# Substitutions in a nanobody against a bacterial FCP1 homology domain

The target is a bacterial protein containing an FCP1 homology domain.

Target sequence: MNIYLDIDGVILANDIQEAKHSKEFIKYLTDNHNVYWLTTHCKGDAEYTVNFVSRYFDPETIELLKKIKPTNWDTLKTEAIDFDKPFLWFDDQLFDSEKDELDCRNLLDSWIEIDLSKNVDQLKDLIENFPSKSNG

The binder is a nanobody of 118 residues, numbered sequentially along its chain and not by an antibody scheme.

Starting nanobody: QVQLVESGGGLVQPGGSLRLSCVDSRSSGRILKANWYRQAPGKERELVAALFVGGFENYADSVKGRFTISRDNAKNTVYLQMRDLKPEDTAVYYCNLIYQPGLRRLPWGQGTQVTVSS

A model of the two together, with the target as the first chain:
Amino acid sequence: MNIYLDIDGVILANDIQEAKHSKEFIKYLTDNHNVYWLTTHCKGDAEYTVNFVSRYFDPETIELLKKIKPTNWDTLKTEAIDFDKPFLWFDDQLFDSEKDELDCRNLLDSWIEIDLSKNVDQLKDLIENFPSKSNG
Amino acid sequence: QVQLVESGGGLVQPGGSLRLSCVDSRSSGRILKANWYRQAPGKERELVAALFVGGFENYADSVKGRFTISRDNAKNTVYLQMRDLKPEDTAVYYCNLIYQPGLRRLPWGQGTQVTVSS
Repeated sequence: MNIYLDIDGVILANDIQEAKHSKEFIKYLTDNHNVYWLTTHCKGDAEYTVNFVSRYFDPETIELLKKIKPTNWDTLKTEAIDFDKPFLWFDDQLFDSEKDELDCRNLLDSWIEIDLSKNVDQLKDLIENFPSKSNG
Repeated sequence: QVQLVESGGGLVQPGGSLRLSCVDSRSSGRILKANWYRQAPGKERELVAALFVGGFENYADSVKGRFTISRDNAKNTVYLQMRDLKPEDTAVYYCNLIYQPGLRRLPWGQGTQVTVSS
């Protein structure tokens, strides 16, 4: 399926440090799904995005991040989403207008809210709860 | 004080059908994953079906093609449609809901008894 992945508050914590379990989470996503950057740090150039975050991750994780595809959007992240295909969107916060775009399509549940302040282990818990992708 | 309420169980003949319902009496938020488990007397509780957001479904091998998990977003209700019931399906059925973002599991409800017998 298509995965849209934010950086800030998801794989990178507020103190500009790697989120707990982010390596395992990124590996799971890139091994099993079509992963796209959906972040203010990516406006069509995935190489720029990886260079931006490279100082926060180890070399093995950086190699995984290079597998993530770019998106291009102007005002709202929803501009880059392919609504005709199954997707999940990992983000800590959406604008009200982005929530409305999802909700009017009955797709608000496709947004997986990340809140590491409530659950520091959330990325690991998500891996453990993710469905079997290929044989479902 | 029981927050999860399972219903729709009963006595049916082999080959019959039932639809179980699971309601969170507080409507506690956005569901990430819904699960149905069952427990027969003297056995461990086993996962029967799971529904993850985005429409992903998983089933135990023993129920594939006979059971269907679904959700009504408007009512915030989770269902288990059971068809072609067999004596081996006799158990108490429990739902389990996982909410986002914290991924909190609610305590078990009382369950609903399904009995398949002639």

The site includes the target's strand from Trp111 to Ile114, with Asp109 just before it, a helix bearing Gln122, Asp125, Leu126 and Asn129, and loop residues such as Met1 and Pro131. Every structure and binding outcome here is a computational prediction, and none comes from an experiment.

Each round alters the template, meaning the best nanobody so far, and is judged against it.

## Round 1: methionine in place of Phe56, lysine in place of Ile98

This pair is predicted to bind far more weakly. In the template, Phe56 of CDR2 rests against the target's Met1 and Pro131, while Ile98 of CDR3 only grazes target Asn129. The variant cannot be placed reliably, and either losing the ring or adding the charge could be responsible.

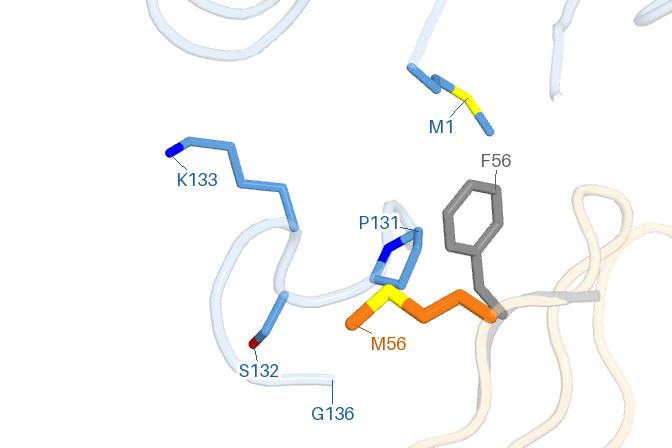
Methionine in place of Phe56, overlaid on the template's pose near target Met1 and Pro131, with the old side chain gray, the new orange and target residues blue. Only one of the repeated predictions is pictured each time, with dashes for its possible hydrogen bonds; only those that persist from model to model count as bonds in the text.

## Round 2: asparagine in place of Arg30

Predicted affinity falls sharply. Arg30, in CDR1, hydrogen-bonds to the backbone of target Leu108 and Trp111, lies against Trp111 and forms a salt bridge with Glu113. No dependable pose emerges for asparagine, which is short and neutral and probably cannot cover those partners.

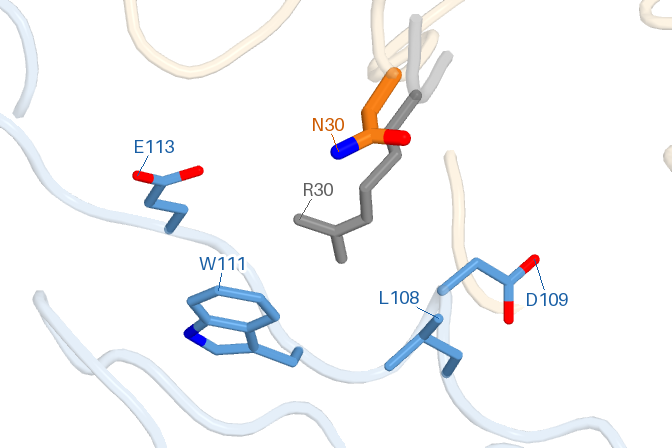
Asparagine in place of Arg30, near target Leu108, Trp111 and Glu113.

## Round 3: lysine in place of Val53, histidine in place of Leu103, lysine in place of Arg105

Together these are predicted to bind much worse. Val53 in CDR2 normally touches target Asp109. In CDR3, Leu103 lies along the target helix at Gln122, Asp125 and Leu126, and Arg105 hydrogen-bonds to its Asn129. The variant's position is uncertain, and the three effects cannot be separated.

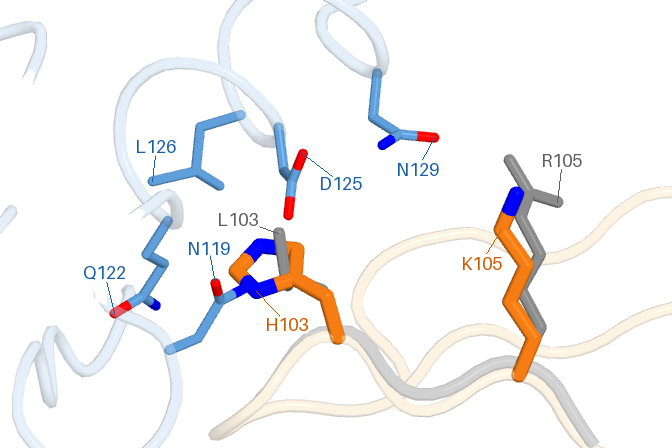
Histidine in place of Leu103 and lysine in place of Arg105, overlaid on the template's pose near target Gln122, Asp125 and Asn129.

## Round 4: isoleucine in place of Arg30, serine in place of Leu103

Predicted affinity decreases greatly. The variant has no trustworthy pose, but isoleucine lacks arginine's charge and side-chain hydrogen bonds, and serine offers the target helix little nonpolar surface. Either loss might be enough.

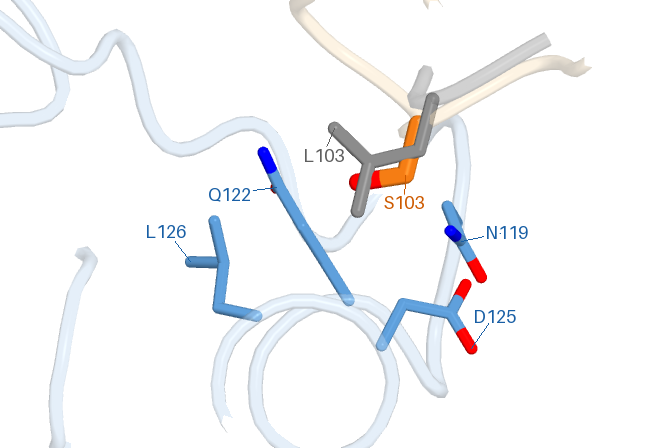
Serine in place of Leu103, near target Gln122, Asp125 and Leu126.

## Round 5: lysine in place of Gly102, aspartate in place of Leu103

The nanobody is predicted to bind worse. The template's Gly102, in CDR3, hydrogen-bonds through its backbone to target Asn119. An aspartate at 103 could be repelled by target Asp125, though this is conjecture given the paired changes and an unresolved pose.

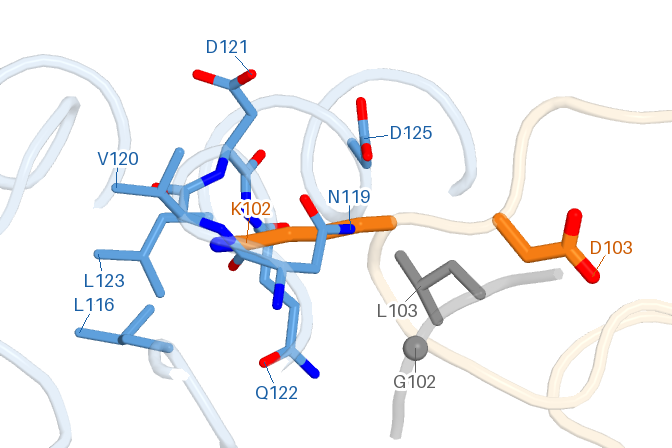
Lysine in place of Gly102 and aspartate in place of Leu103, overlaid on the template's pose near target Asn119, Gln122 and Asp125.

## Round 6: glutamine in place of Arg30, arginine in place of Leu103

Predicted affinity falls steeply. Glutamine can donate hydrogen bonds but cannot form a salt bridge with target Glu113. Arginine at 103 might in principle pair with target Asp125, but no convincing complex appears to support that.

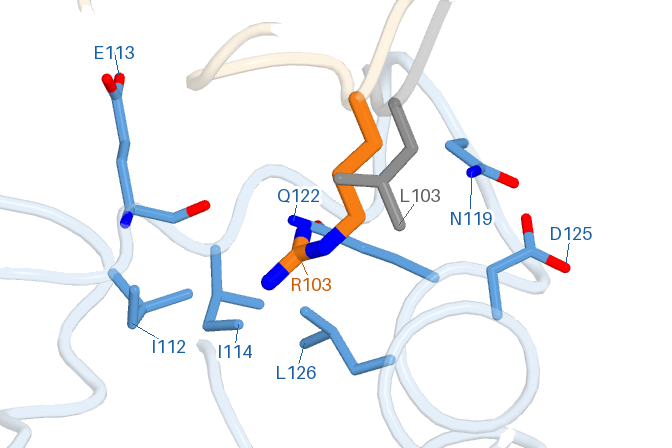
Arginine in place of Leu103, near target Gln122, Asp125 and Leu126.

## Round 7: phenylalanine in place of Arg30

This variant is predicted to bind much more weakly. Although a ring could lie against target Trp111, the model finds no secure placement. The likely reason is that bulk cannot stand in for arginine's polar contacts.

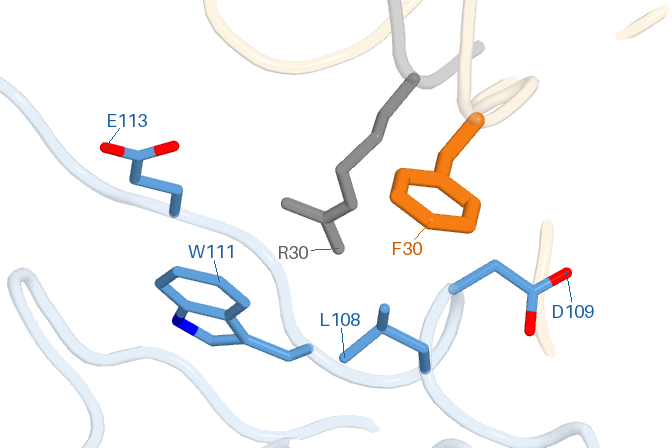
Phenylalanine in place of Arg30, near target Leu108, Trp111 and Glu113.

## Round 8: tyrosine in place of Leu32, isoleucine in place of Phe52

Predicted affinity decreases. Leu32 of CDR1 meets target Ile112 and Leu126, and Phe52 of CDR2 sits among target Leu88, Asn129, Phe130 and Pro131. Enlarging one and shrinking the other may spoil this largely nonpolar fit, though the new pose is too uncertain to tell.

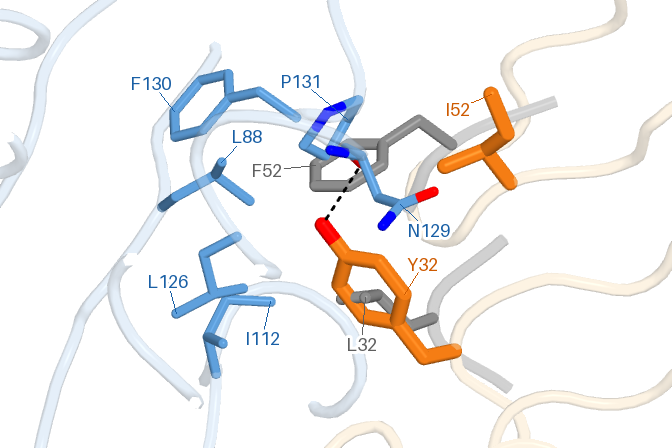
Tyrosine in place of Leu32 and isoleucine in place of Phe52, near target Leu88, Ile112 and Phe130.

## Round 9: leucine in place of Gln100

The nanobody is predicted to bind more tightly, and it becomes the template. This CDR3 position trades a hydrogen bond to the backbone of target Glu113 for packing against Ile112. Pro101 now touches target Lys118, and Gly102's backbone bonds to target Gln122. The added nonpolar contact seems to help make up for several losses: Arg30 gives up its salt bridge and its packing on Trp111, and Leu32 leaves target Leu126.

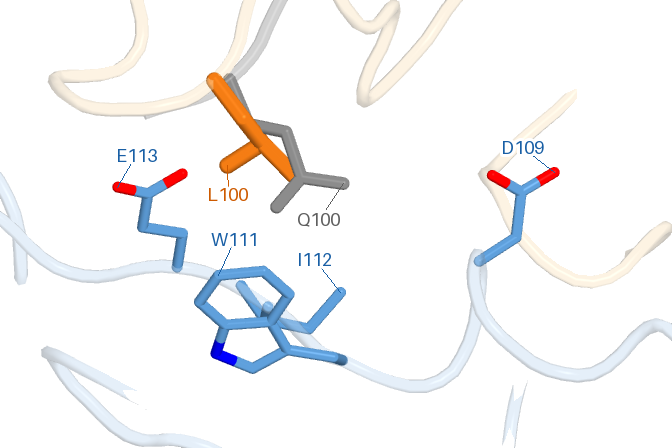
Leucine in place of Gln100, near target Ile112 and Glu113.

## Round 10: tyrosine in place of Leu32

Made alone on the new template, this substitution is predicted to bind worse. Leucine touches only target Ile112, whereas tyrosine also reaches Leu126 and Pro131 and hydrogen-bonds to the backbone of Asn129. The nanobody's Lys33 loses its own bond to that backbone, so the ring may displace a useful contact. More contacts need not mean a better fit.

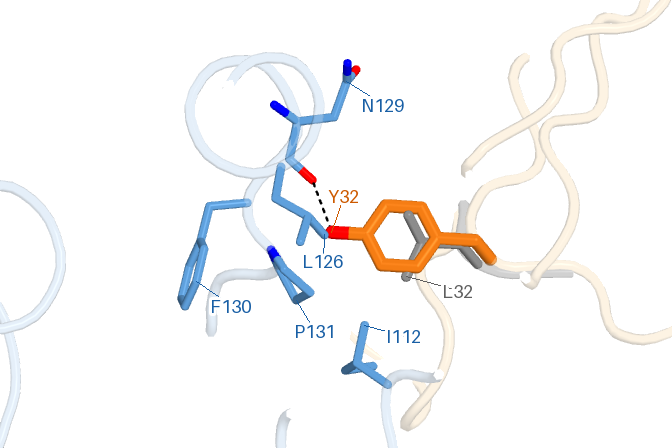
Tyrosine in place of Leu32, near target Ile112, Leu126 and Asn129.

## Round 11: serine in place of Val53, methionine in place of Leu103

Predicted affinity rises, and both substitutions are kept. Where valine merely touches target Asp109, serine hydrogen-bonds to its backbone, and neighboring Gly54 adds a backbone-to-backbone bond there. Methionine retains leucine's helix contacts. Arg30 and Leu32 recover their packing on target Trp111 and Leu126, while the contacts Pro101 and Gly102 gained in round 9 disappear. The new CDR2 bonds are a plausible cause, but neither substitution is tested alone.

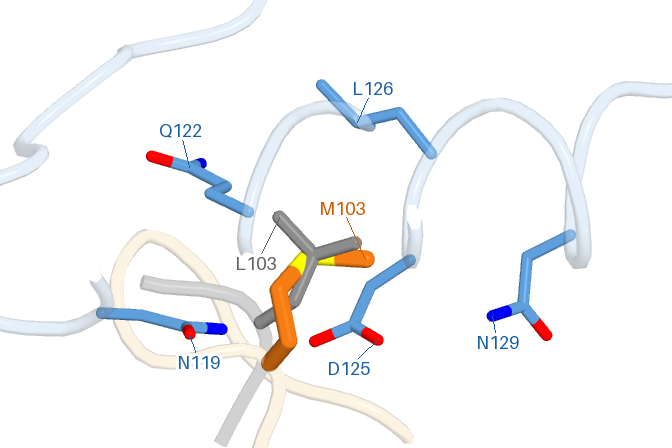
Methionine in place of Leu103, near target Gln122, Asp125 and Leu126.

## Round 12: proline in place of Gly102

This variant is predicted to bind far worse. The backbone bond to target Asn119 survives, while neighboring Pro101 loses its bond to target Gln122 and touches Lys118. These small shifts hardly explain so large a drop, although consecutive prolines may constrain the loop unfavorably.

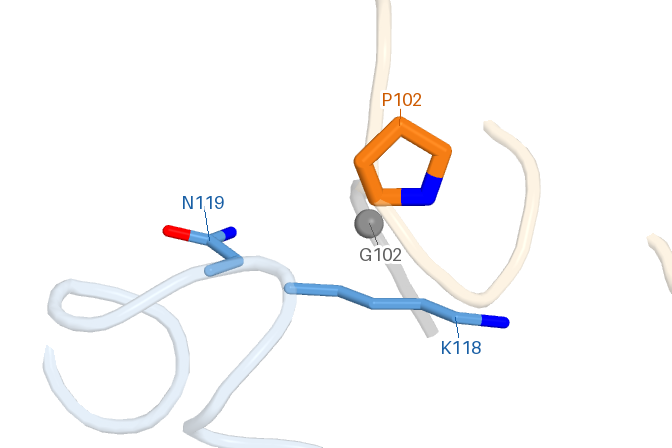
Proline in place of Gly102, near target Lys118 and Asn119.

## Round 13: serine in place of Gly54, proline in place of Gly102

Predicted affinity again falls a long way, and the pose is unreliable. Serine might disturb the backbone bond between Gly54 and target Asp109, but the proline is so damaging alone that serine's effect remains unknown.

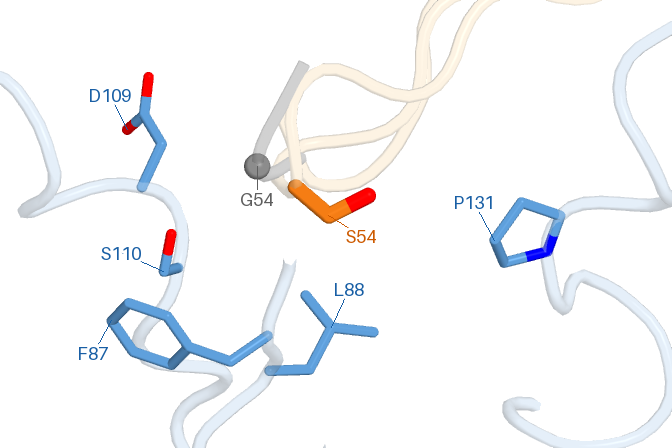
Serine in place of Gly54, overlaid on the template's pose near target Asp109 and Ser110.

## Round 14: leucine in place of Phe56, arginine in place of Pro101

The pair is predicted to bind much more weakly. In this template Phe56 covers target Met1, Pro86, Leu88 and Pro131. Pro101 packs against target Glu113 and Asp115, and its backbone bonds to Gln122. With no credible pose, losing either the broad ring or proline's rigidity is a possible explanation.

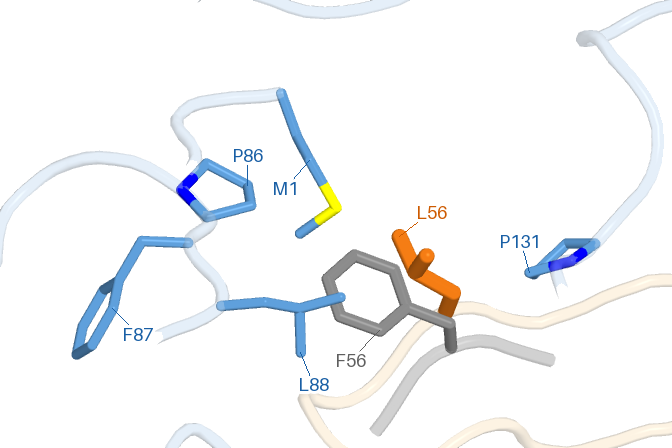
Leucine in place of Phe56, near target Met1, Pro86, Leu88 and Pro131.

## Round 15: isoleucine in place of Leu32, glutamine in place of Leu100, threonine in place of Gly102

Predicted affinity increases, and all three enter the template. Ile32 keeps target Ile112 but not Leu126, and Thr102 keeps the backbone bond to target Asn119. Gln100 exchanges packing on Ile112 for its original bond to the backbone of Glu113, and Arg30's salt bridge returns. Since leucine helps in round 9, the better residue at 100 may depend on its surroundings, or the other two changes may supply the gain.

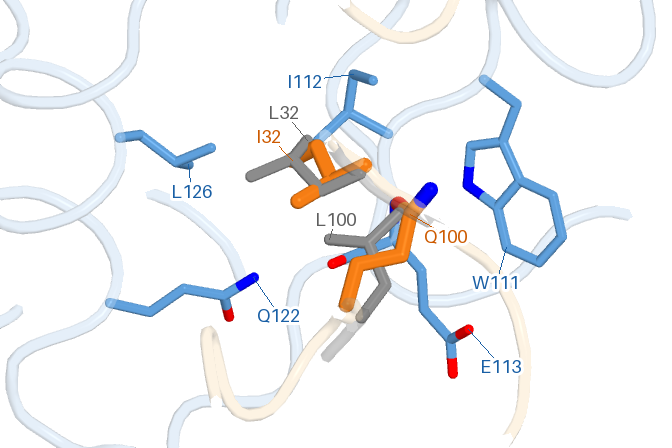
Glutamine in place of Leu100 and isoleucine in place of Leu32, near target Ile112, Glu113 and Leu126.

## Round 16: tyrosine in place of Arg30

The nanobody is predicted to bind more weakly. Tyrosine leans on target Asp109 and makes none of arginine's contacts. Framework Asn73 loses its hydrogen bond to Asp109, and Pro101 leaves target Glu113. New contacts from Pro101 to target Lys118 and Asn119, and from Met103 to target Asn129, apparently do not compensate.

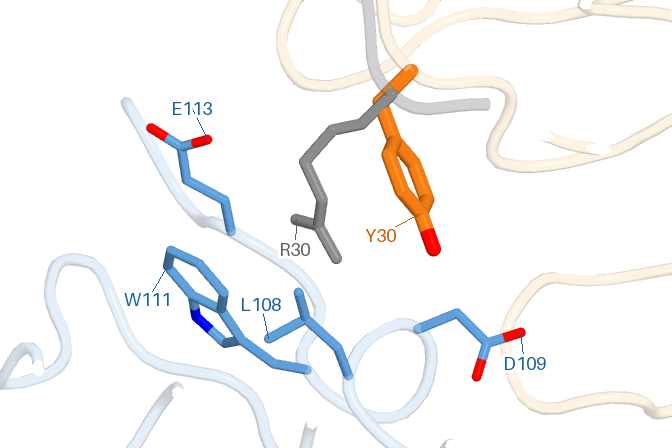
Tyrosine in place of Arg30, near target Asp109, Trp111 and Glu113.

## The final design

The best design overall comes from round 15. It differs from the start at Ile32, Ser53, Thr102 and Met103, has a confidently modelled interface, and is predicted to bind far better.

Final nanobody: QVQLVESGGGLVQPGGSLRLSCVDSRSSGRIIKANWYRQAPGKERELVAALFSGGFENYADSVKGRFTISRDNAKNTVYLQMRDLKPEDTAVYYCNLIYQPTMRRLPWGQGTQVTVSS

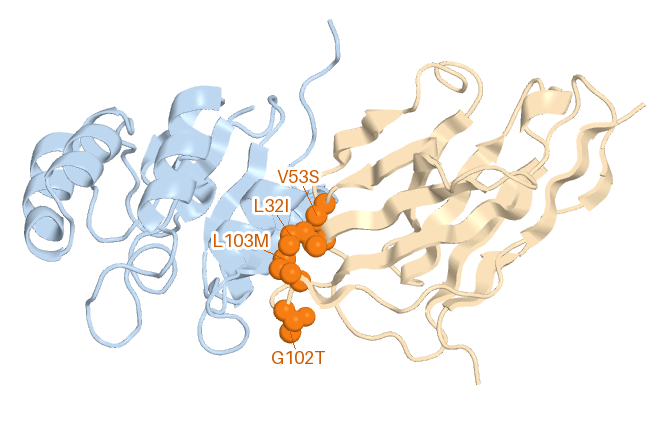
The whole final complex, with the target pale blue, the nanobody pale orange and side chains that differ from the start as orange spheres.

## What this target wants from a binder

The predictions most clearly favor arginine at nanobody position 30, whose long, charged side chain joins the target's Leu108 and Trp111 backbone to Glu113. Target Asp109 is well served by polar partners: a small Ser53 and Gly54 at its backbone, along with framework Arg71 and Asn73.

The favored designs keep phenylalanines at 52 and 56 over the patch around target Leu88 and Pro131, and leucine or methionine at 103 against the helix, although replacements at these positions come only in combinations. Position 32 suits an aliphatic side chain on target Ile112, leaving Lys33 its bond to Asn129. In CDR3, glutamine or leucine can serve at 100, followed by Pro101 and glycine or threonine at 102.

The predictions argue against neutral replacements for Arg30, tyrosine at 32 and proline at 102, and more tentatively against polar or charged side chains at 103.